Biochemist: The target is a dinitrogenase iron-molybdenum cofactor biosynthesis domain-containing protein.

Target sequence: MTIESYSFGKVVIDGERYTNDVIIFPDHVKNDWWRKEGHSLHPKDIAEVLDLRPDVLIVGTGAYGRMKVLPRTEDQIESNGIELIVQETEEACETYNEIAESKEATAALHLTC

Starting binder sequence: SRRLLRGLSPDEAIEYFRRFAEEGSKDAPGDDAAYDALEFMNRELRRAVDNPGITAADAVRRMDERFAGSPRMLAMYERFLAWLAQQ

Predicted starting complex, target first:
Amino acid sequence: MTIESYSFGKVVIDGERYTNDVIIFPDHVKNDWWRKEGHSLHPKDIAEVLDLRPDVLIVGTGAYGRMKVLPRTEDQIESNGIELIVQETEEACETYNEIAESKEATAALHLTC
Amino acid sequence: SRRLLRGLSPDEAIEYFRRFAEEGSKDAPGDDAAYDALEFMNRELRRAVDNPGITAADAVRRMDERFAGSPRMLAMYERFLAWLAQQ
Repeated sequence: MTIESYSFGKVVIDGERYTNDVIIFPDHVKNDWWRKEGHSLHPKDIAEVLDLRPDVLIVGTGAYGRMKVLPRTEDQIESNGIELIVQETEEACETYNEIAESKEATAALHLTC
Repeated sequence: SRRLLRGLSPDEAIEYFRRFAEEGSKDAPGDDAAYDALEFMNRELRRAVDNPGITAADAVRRMDERFAGSPRMLAMYERFLAWLAQQ
């Protein structure tokens, strides 16, 4: 999977345009990724990633970094042996492309604020 | 310049809005109402793109209604409209 471009509210992945929040898995993109609380990332919001146990999870916090990863969520990611990288979404996209070349990476991307 | 926005196709409208959100709002103060306004505008314009019977004029009507009671949200909306007029 390659992220070709990102701007506020839009991402292009492997030639497909997405305008809702997404999770990038090694073999597919989960479209219409929603969270119980829109500004917070809870463990239940990423249950599928926790079960997969990728090498790395990159979290994109939005163009303005308004989504917060809760301490409890960080703890659960790390306790499952997953390396966590938290960045604003533009930078997160660049990091995903770099890491996915050599590791099993996932990305949970918030596309707006 | 609501008139300009009403005259755009939904696809044109959301593309201009996203450019504004990326380029034209970078210096906006980081208050919650400004970000709430950006989120609401994105949702309404996307709804118009996704639903063939919904126009940019419909989105304008909903934004006018939502922002009428919130001077801070209205300020961000007016910034977008002013920016659009310069494009």

Structural biologist: Every structure and binding outcome here is computed, not measured.

Biochemist: Does the R46Q design retain less affinity than the starting binder?

Structural biologist: No, it is predicted to hold far more, and becomes the template for further edits. In binder helix 3, Arg46 hydrogen-bonds to the target's Asn20 and Thr19 backbone. Gln46 keeps only the packing against Thr19, so the contacts don't explain the gain.

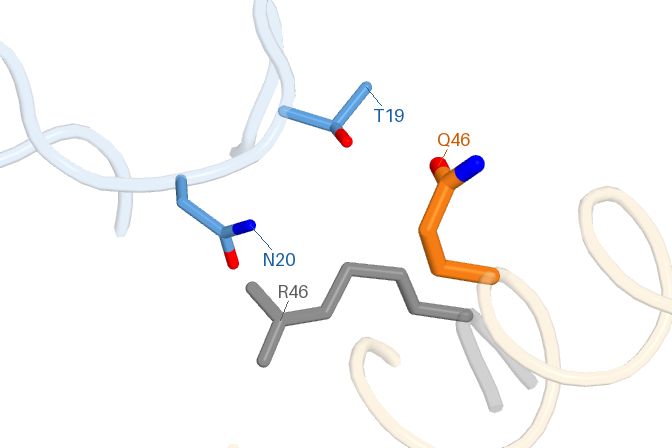
R46Q, with the old side chain gray, the new one orange, and target Thr19 and Asn20 blue. Dashes in these pictures mark polar contacts in a single prediction; the text counts only contacts that most of the models share.

Biochemist: Does R18K do anything to binding?

Structural biologist: Yes, it greatly weakens predicted binding. The binder's Arg18, in helix 2, hydrogen-bonds to the target's Phe8 backbone and lies against its Lys10. Lysine only grazes them, and binder Glu15 loses its salt bridge to Lys10. Arginine's longer reach and multiple hydrogen-bond donors probably matter here.

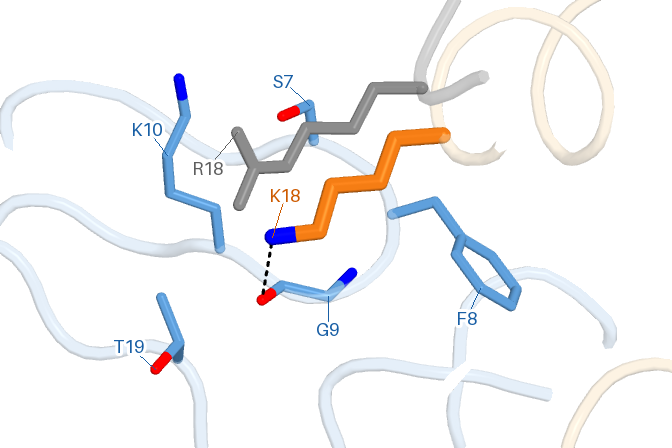
R18K beside target Phe8, Gly9, Lys10 and Thr19.

Biochemist: Is E22K predicted to make a better binder?

Structural biologist: No, a comparable one, so the template stays. In binder helix 2, Glu22 rests against target Ser7 and Phe8, whereas lysine forms a salt bridge with target Glu90. The exchange appears roughly even.

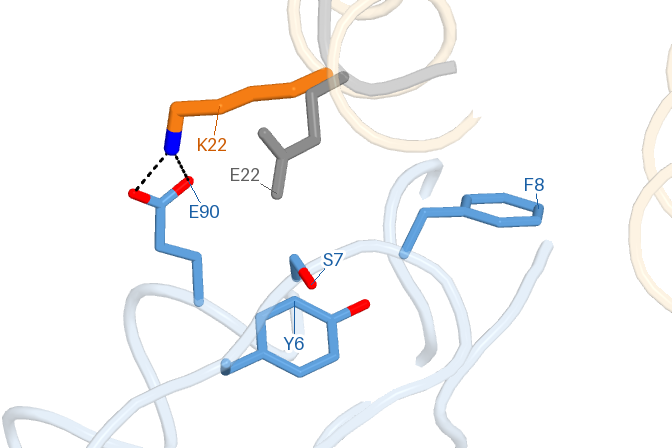
E22K with target Ser7, Phe8 and Glu90.

Biochemist: Does A21R leave less affinity than the template has?

Structural biologist: Yes, far less is predicted. Ala21, in binder helix 2, nestles against target Phe8 while its backbone hydrogen-bonds to target Tyr64. With arginine the binder cannot be placed reliably, which suggests there is too little room.

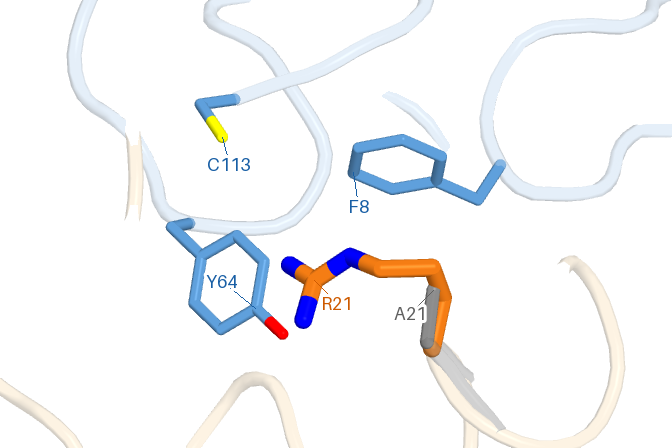
A21R laid onto the template's pose, near target Phe8, Tyr64 and Cys113.

Biochemist: Does E22K with N42H change binding at all?

Structural biologist: Not really, the pair is predicted to be neutral and isn't kept. Binder Lys22 again pairs with target Glu90. In helix 3, His42 preserves Asn42's contact with target Phe8 and adds Gly9, while binder Arg18 reaches target Ser7. The extra contact brings no evident benefit.

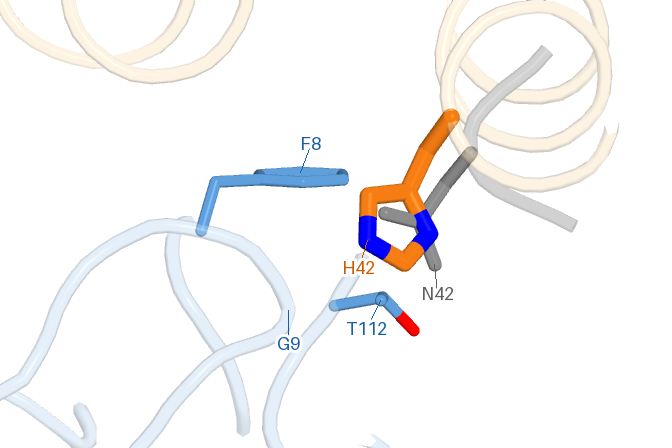
N42H with target Phe8, Gly9 and Thr112.

Biochemist: Is the design with G24A and A28E the better binder?

Structural biologist: No, it is predicted worse. Binder position 24, in helix 2, only brushes target Tyr64 either way. The loop's Ala28 packs against that ring, but glutamate finds no lasting contact. Binder Glu22 also leaves target Ser7 and nears the like-charged Glu90. Neither edit can be blamed alone.

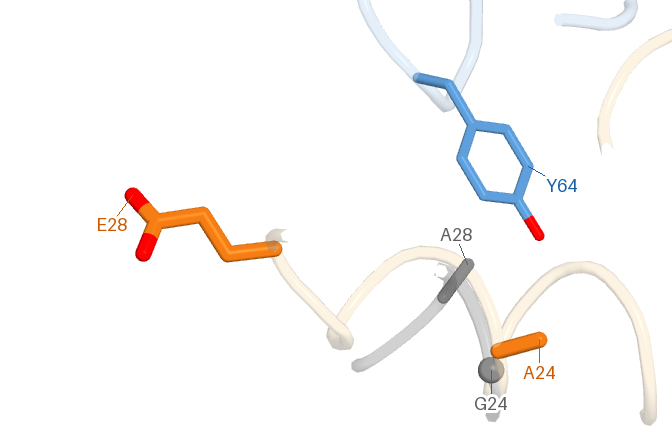
G24A and A28E around target Tyr64.

Biochemist: Do R18Q and L38Y together cost affinity?

Structural biologist: Yes, predicted affinity falls, and the binder shifts. Its Gln18 touches target Phe8 and hydrogen-bonds to Tyr64, but lacks arginine's backbone bond. In helix 3, Leu38 packs against target Tyr64 and Cys113, whereas tyrosine merely skims Cys113. Binder Ser25 gains bonds to target Arg66, but the Glu15 salt bridge and Ala21 backbone bond disappear.

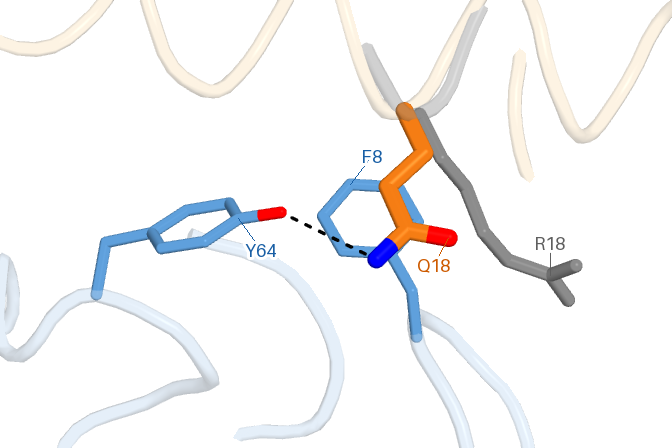
R18Q near target Phe8 and Tyr64, with the old binder laid onto the new pose.

Biochemist: Does Y35F affect binding?

Structural biologist: Not really, it is modelled as neutral, and Tyr35 stays. Either ring, in binder helix 3, lies against target Tyr64, Arg66 and Cys113, so the hydroxyl seems dispensable.

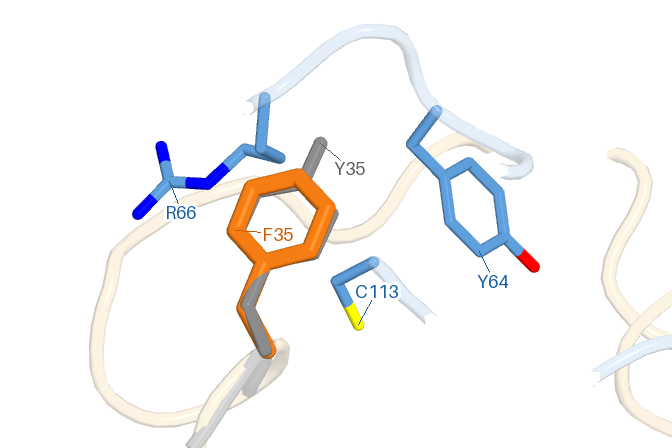
Y35F with target Tyr64, Arg66 and Cys113.

Biochemist: Are S25A and N42E predicted to improve on the template?

Structural biologist: No, that design is predicted worse. The binder loop's Ser25 touches target Tyr64 and makes a backbone hydrogen bond to it, while alanine hardly reaches it. Binder Glu42 keeps the contact with target Phe8 and adds Thr112. Partly burying a charge there may be costly, but the two effects aren't separated.

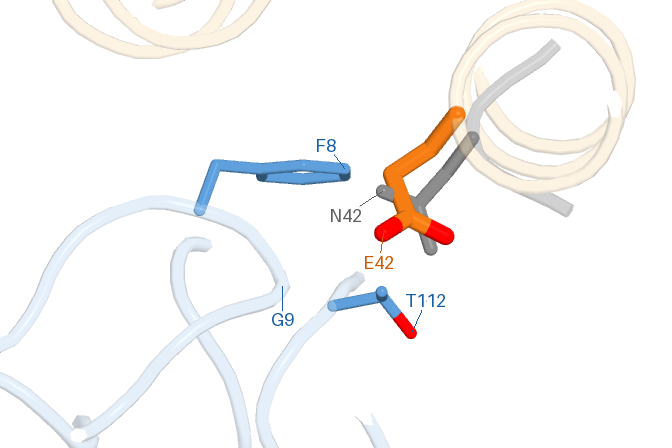
N42E beside target Phe8, Gly9 and Thr112.

Biochemist: Does the design with A21F and E39Y retain less affinity?

Structural biologist: Yes, far less in the prediction, and it sits differently. Binder residue 21 leaves target Phe8 and Tyr64 for Thr112 and Cys113, the hydrogen-bond partners of Glu39 in the template's helix 3. Tyr39 instead meets target Trp34, Arg35 and Gly38. The original arrangement probably cannot accommodate both new rings.

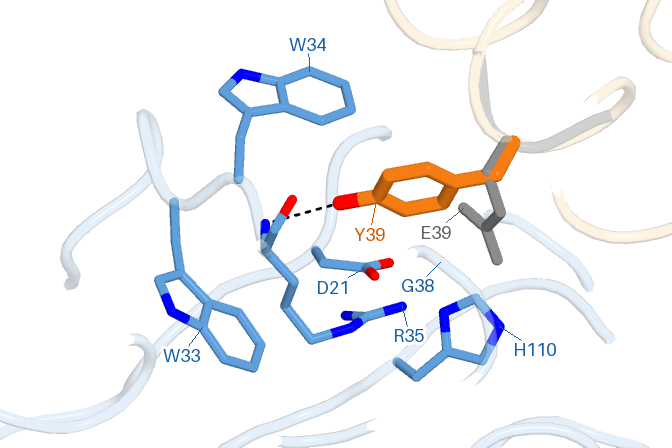
E39Y near target Trp34, Arg35 and Gly38, with the old binder laid onto the new pose.

Biochemist: Do E22Q and L38P do anything to binding?

Structural biologist: Yes, they are predicted to weaken it severely. In the template, Glu22 meets target Ser7 and Phe8, and Leu38 meets target Tyr64 and Cys113. The edited binder has no reliable placement. Proline may disrupt helix 3, though its effect isn't isolated.

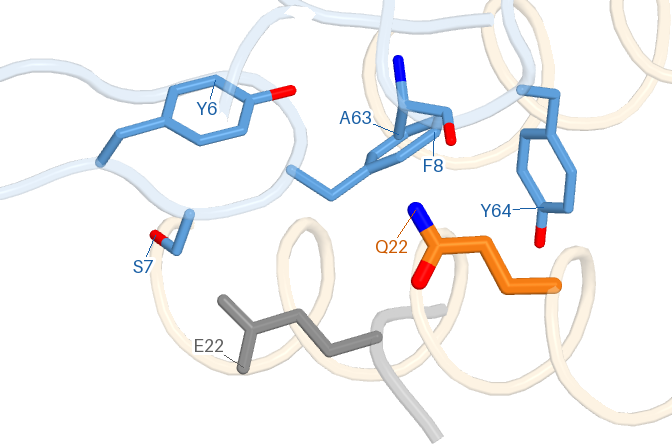
E22Q laid onto the template's pose, near target Ser7, Phe8 and Tyr64.

Biochemist: Is the E39F design the better binder?

Structural biologist: No, it is predicted worse. Binder Glu39 packs against and hydrogen-bonds to target Thr112 and Cys113. Phenylalanine scarcely contacts either, so a bulky ring may fit poorly. Elsewhere, binder Ser25 picks up target Ala63, while Glu22 leaves target Ser7 and approaches Glu90.

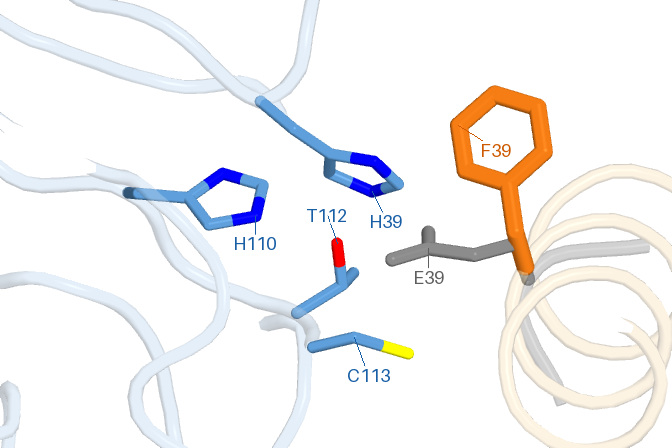
E39F with target His39, His110, Thr112 and Cys113.

Biochemist: Does the D27P design hold less affinity?

Structural biologist: No, it is predicted to hold more, and becomes the template. Asp27 in the binder's loop has no stable target contact, whereas proline rests on target Tyr64, although binder Leu38 loses touch with that residue. Proline suits aromatic faces and may also stiffen the loop.

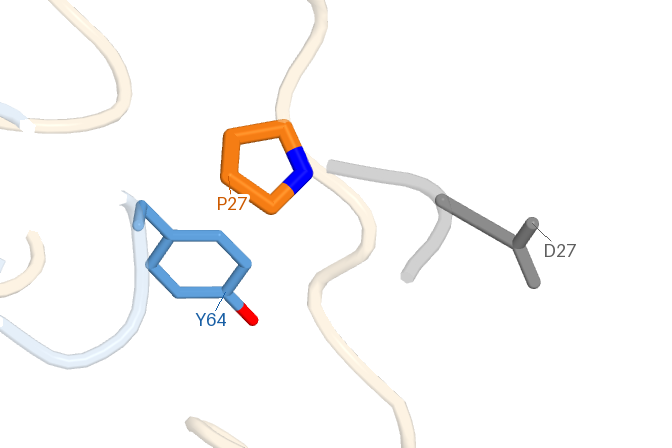
D27P beside target Tyr64, with the old binder laid onto the new pose.

Biochemist: Does K26F make any difference?

Structural biologist: Yes, predicted binding is much weaker. The binder loop's Lys26 only grazes target Tyr64. Phenylalanine packs against it, but binder Pro27 loses its packing there and Ser25 its hydrogen bond. The new ring seems to displace its neighbors.

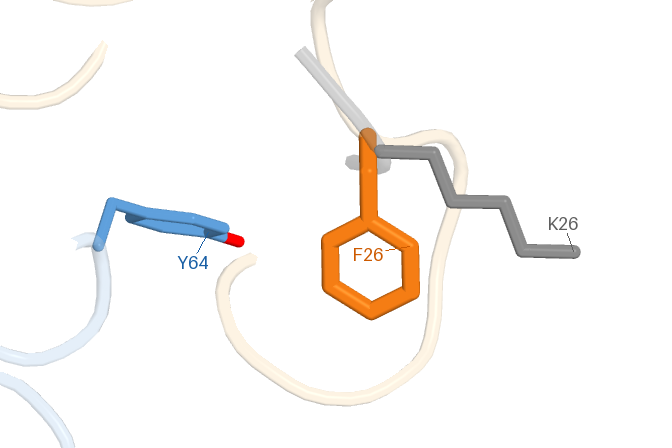
K26F beside target Tyr64.

Biochemist: Is E22K with S25A predicted to bind better?

Structural biologist: Yes, it is predicted better, and both edits join the template. Binder Lys22 trades contacts with target Ser7 and Phe8 for the Glu90 salt bridge. Ala25 gives up serine's hydrogen bond to target Tyr64, and binder Leu38 returns to that ring. E22K alone is neutral on the earlier template, so the gain could reflect Ala25, the pairing or the presence of Pro27.

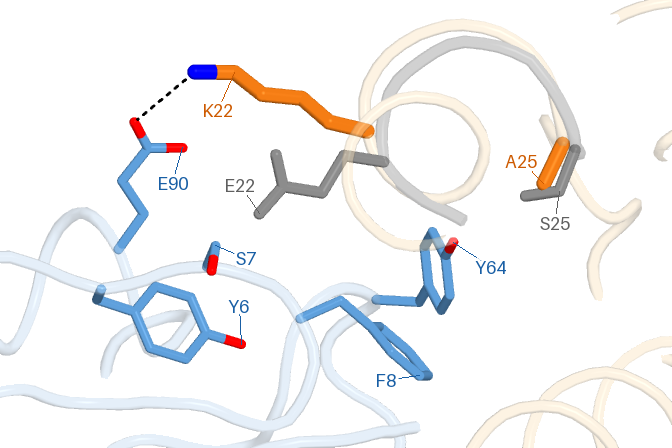
E22K and S25A with target Ser7, Phe8, Tyr64 and Glu90.

Biochemist: Does the E39V design retain less affinity than this template?

Structural biologist: No, about the same is predicted, and Glu39 stays. Valine loses the hydrogen bonds to target Thr112 and Cys113 but still packs against Cys113. That packing may count for more than the bonds.

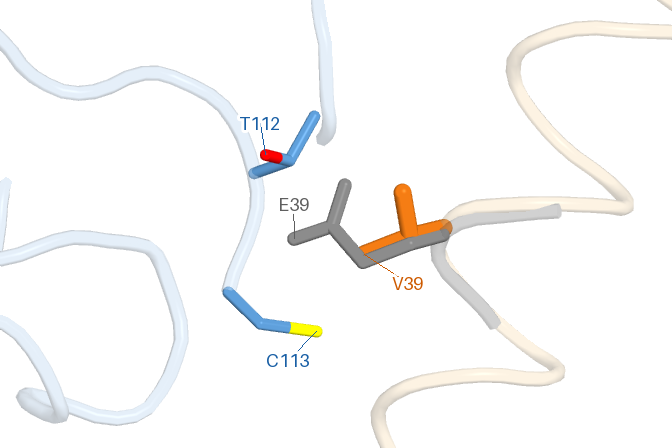
E39V with target Thr112 and Cys113.

Biochemist: Does Y35F do anything on this template?

Structural biologist: Not really, it is again predicted neutral and isn't kept. Phenylalanine preserves tyrosine's contacts with target Tyr64, Arg66 and Cys113, suggesting that the ring does the work.

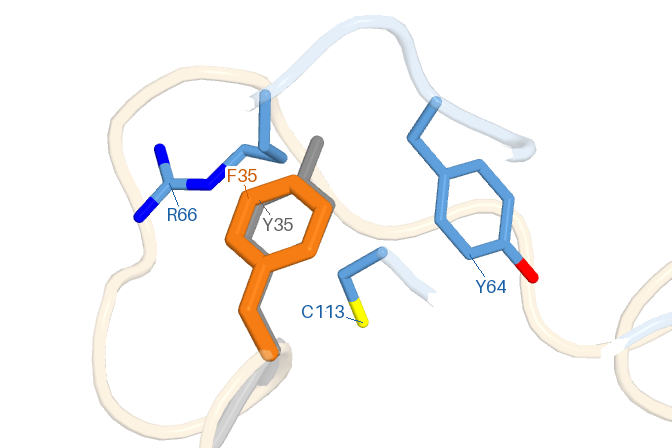
Y35F beside target Tyr64, Arg66 and Cys113.

Biochemist: Do E39K and Q46L make a better binder?

Structural biologist: No, it is predicted comparable, so neither carries forward. Binder Lys39 keeps the packing against target Cys113 without glutamate's hydrogen bonds, and Leu46 touches target Thr19 as glutamine does. Binder Asp50 gains a salt bridge with target Arg17, while Leu38 loses contact with Cys113.

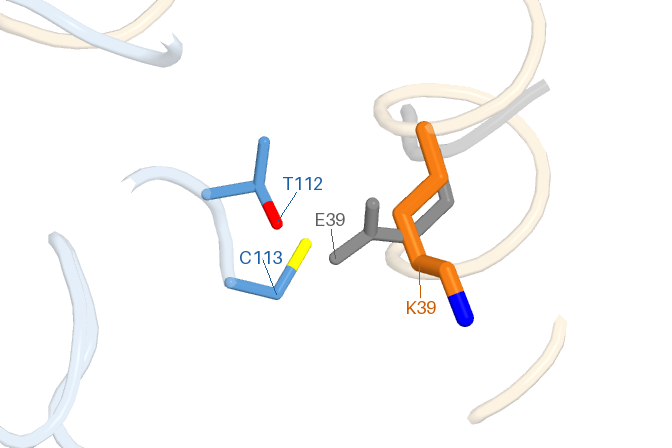
E39K with target Thr112 and Cys113.

Biochemist: Does Q46R leave the binder with less affinity?

Structural biologist: No, predicted affinity is about the same, and Gln46 stays. Arginine restores the hydrogen bonds to target Thr19 and Asn20. Given the large gain from R46Q in the starting binder, this position's effect seems to depend on the rest of the design, in a way the contacts don't reveal.

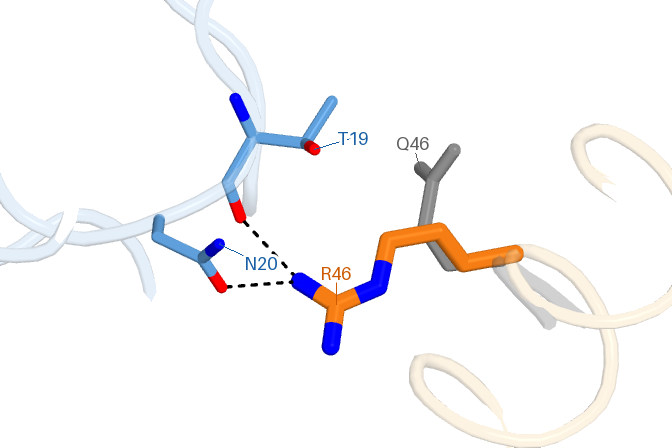
Q46R with target Thr19 and Asn20.

Biochemist: Which design is best overall?

Structural biologist: The one carrying E22K, S25A, D27P and R46Q. Its interface is modelled with confidence, and it is predicted to bind far better than the start.

Its sequence is: SRRLLRGLSPDEAIEYFRRFAKEGAKPAPGDDAAYDALEFMNRELQRAVDNPGITAADAVRRMDERFAGSPRMLAMYERFLAWLAQQ

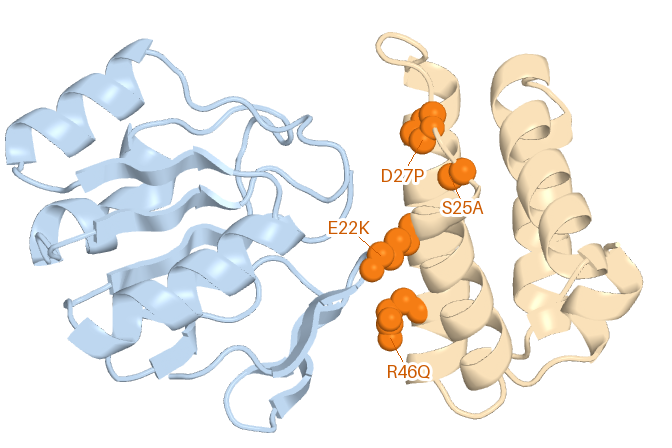
The final complex, with the target pale blue, the binder pale orange and the side chains that differ from the start as orange spheres.

Biochemist: What does this target want from a binder?

Structural biologist: The predictions favor close packing around the target's Phe8, Tyr64 and Cys113. On binder helix 2, that means Phe17 and a small Ala21 against Phe8, with arginine at 18 to reach its backbone. In the loop, they favor proline at 27 against Tyr64. On helix 3, they favor leucine at 38 and accept tyrosine or phenylalanine at 35. Position 39 tolerates varied side chains that keep touching Cys113, and glutamine suits 46, though its advantage depends on context.

Salt bridges link binder Glu15, Lys22 and Asp32 to target Lys10, Glu90 and Arg66 respectively, with Lys22 showing a gain only alongside Ala25 and Pro27.

The predictions disfavor lysine at 18, bulk at 21, and aromatic rings at 26 or 39. Proline or tyrosine at 38 and glutamate at 28 or 42 are also suspect, though each appears only in a paired edit.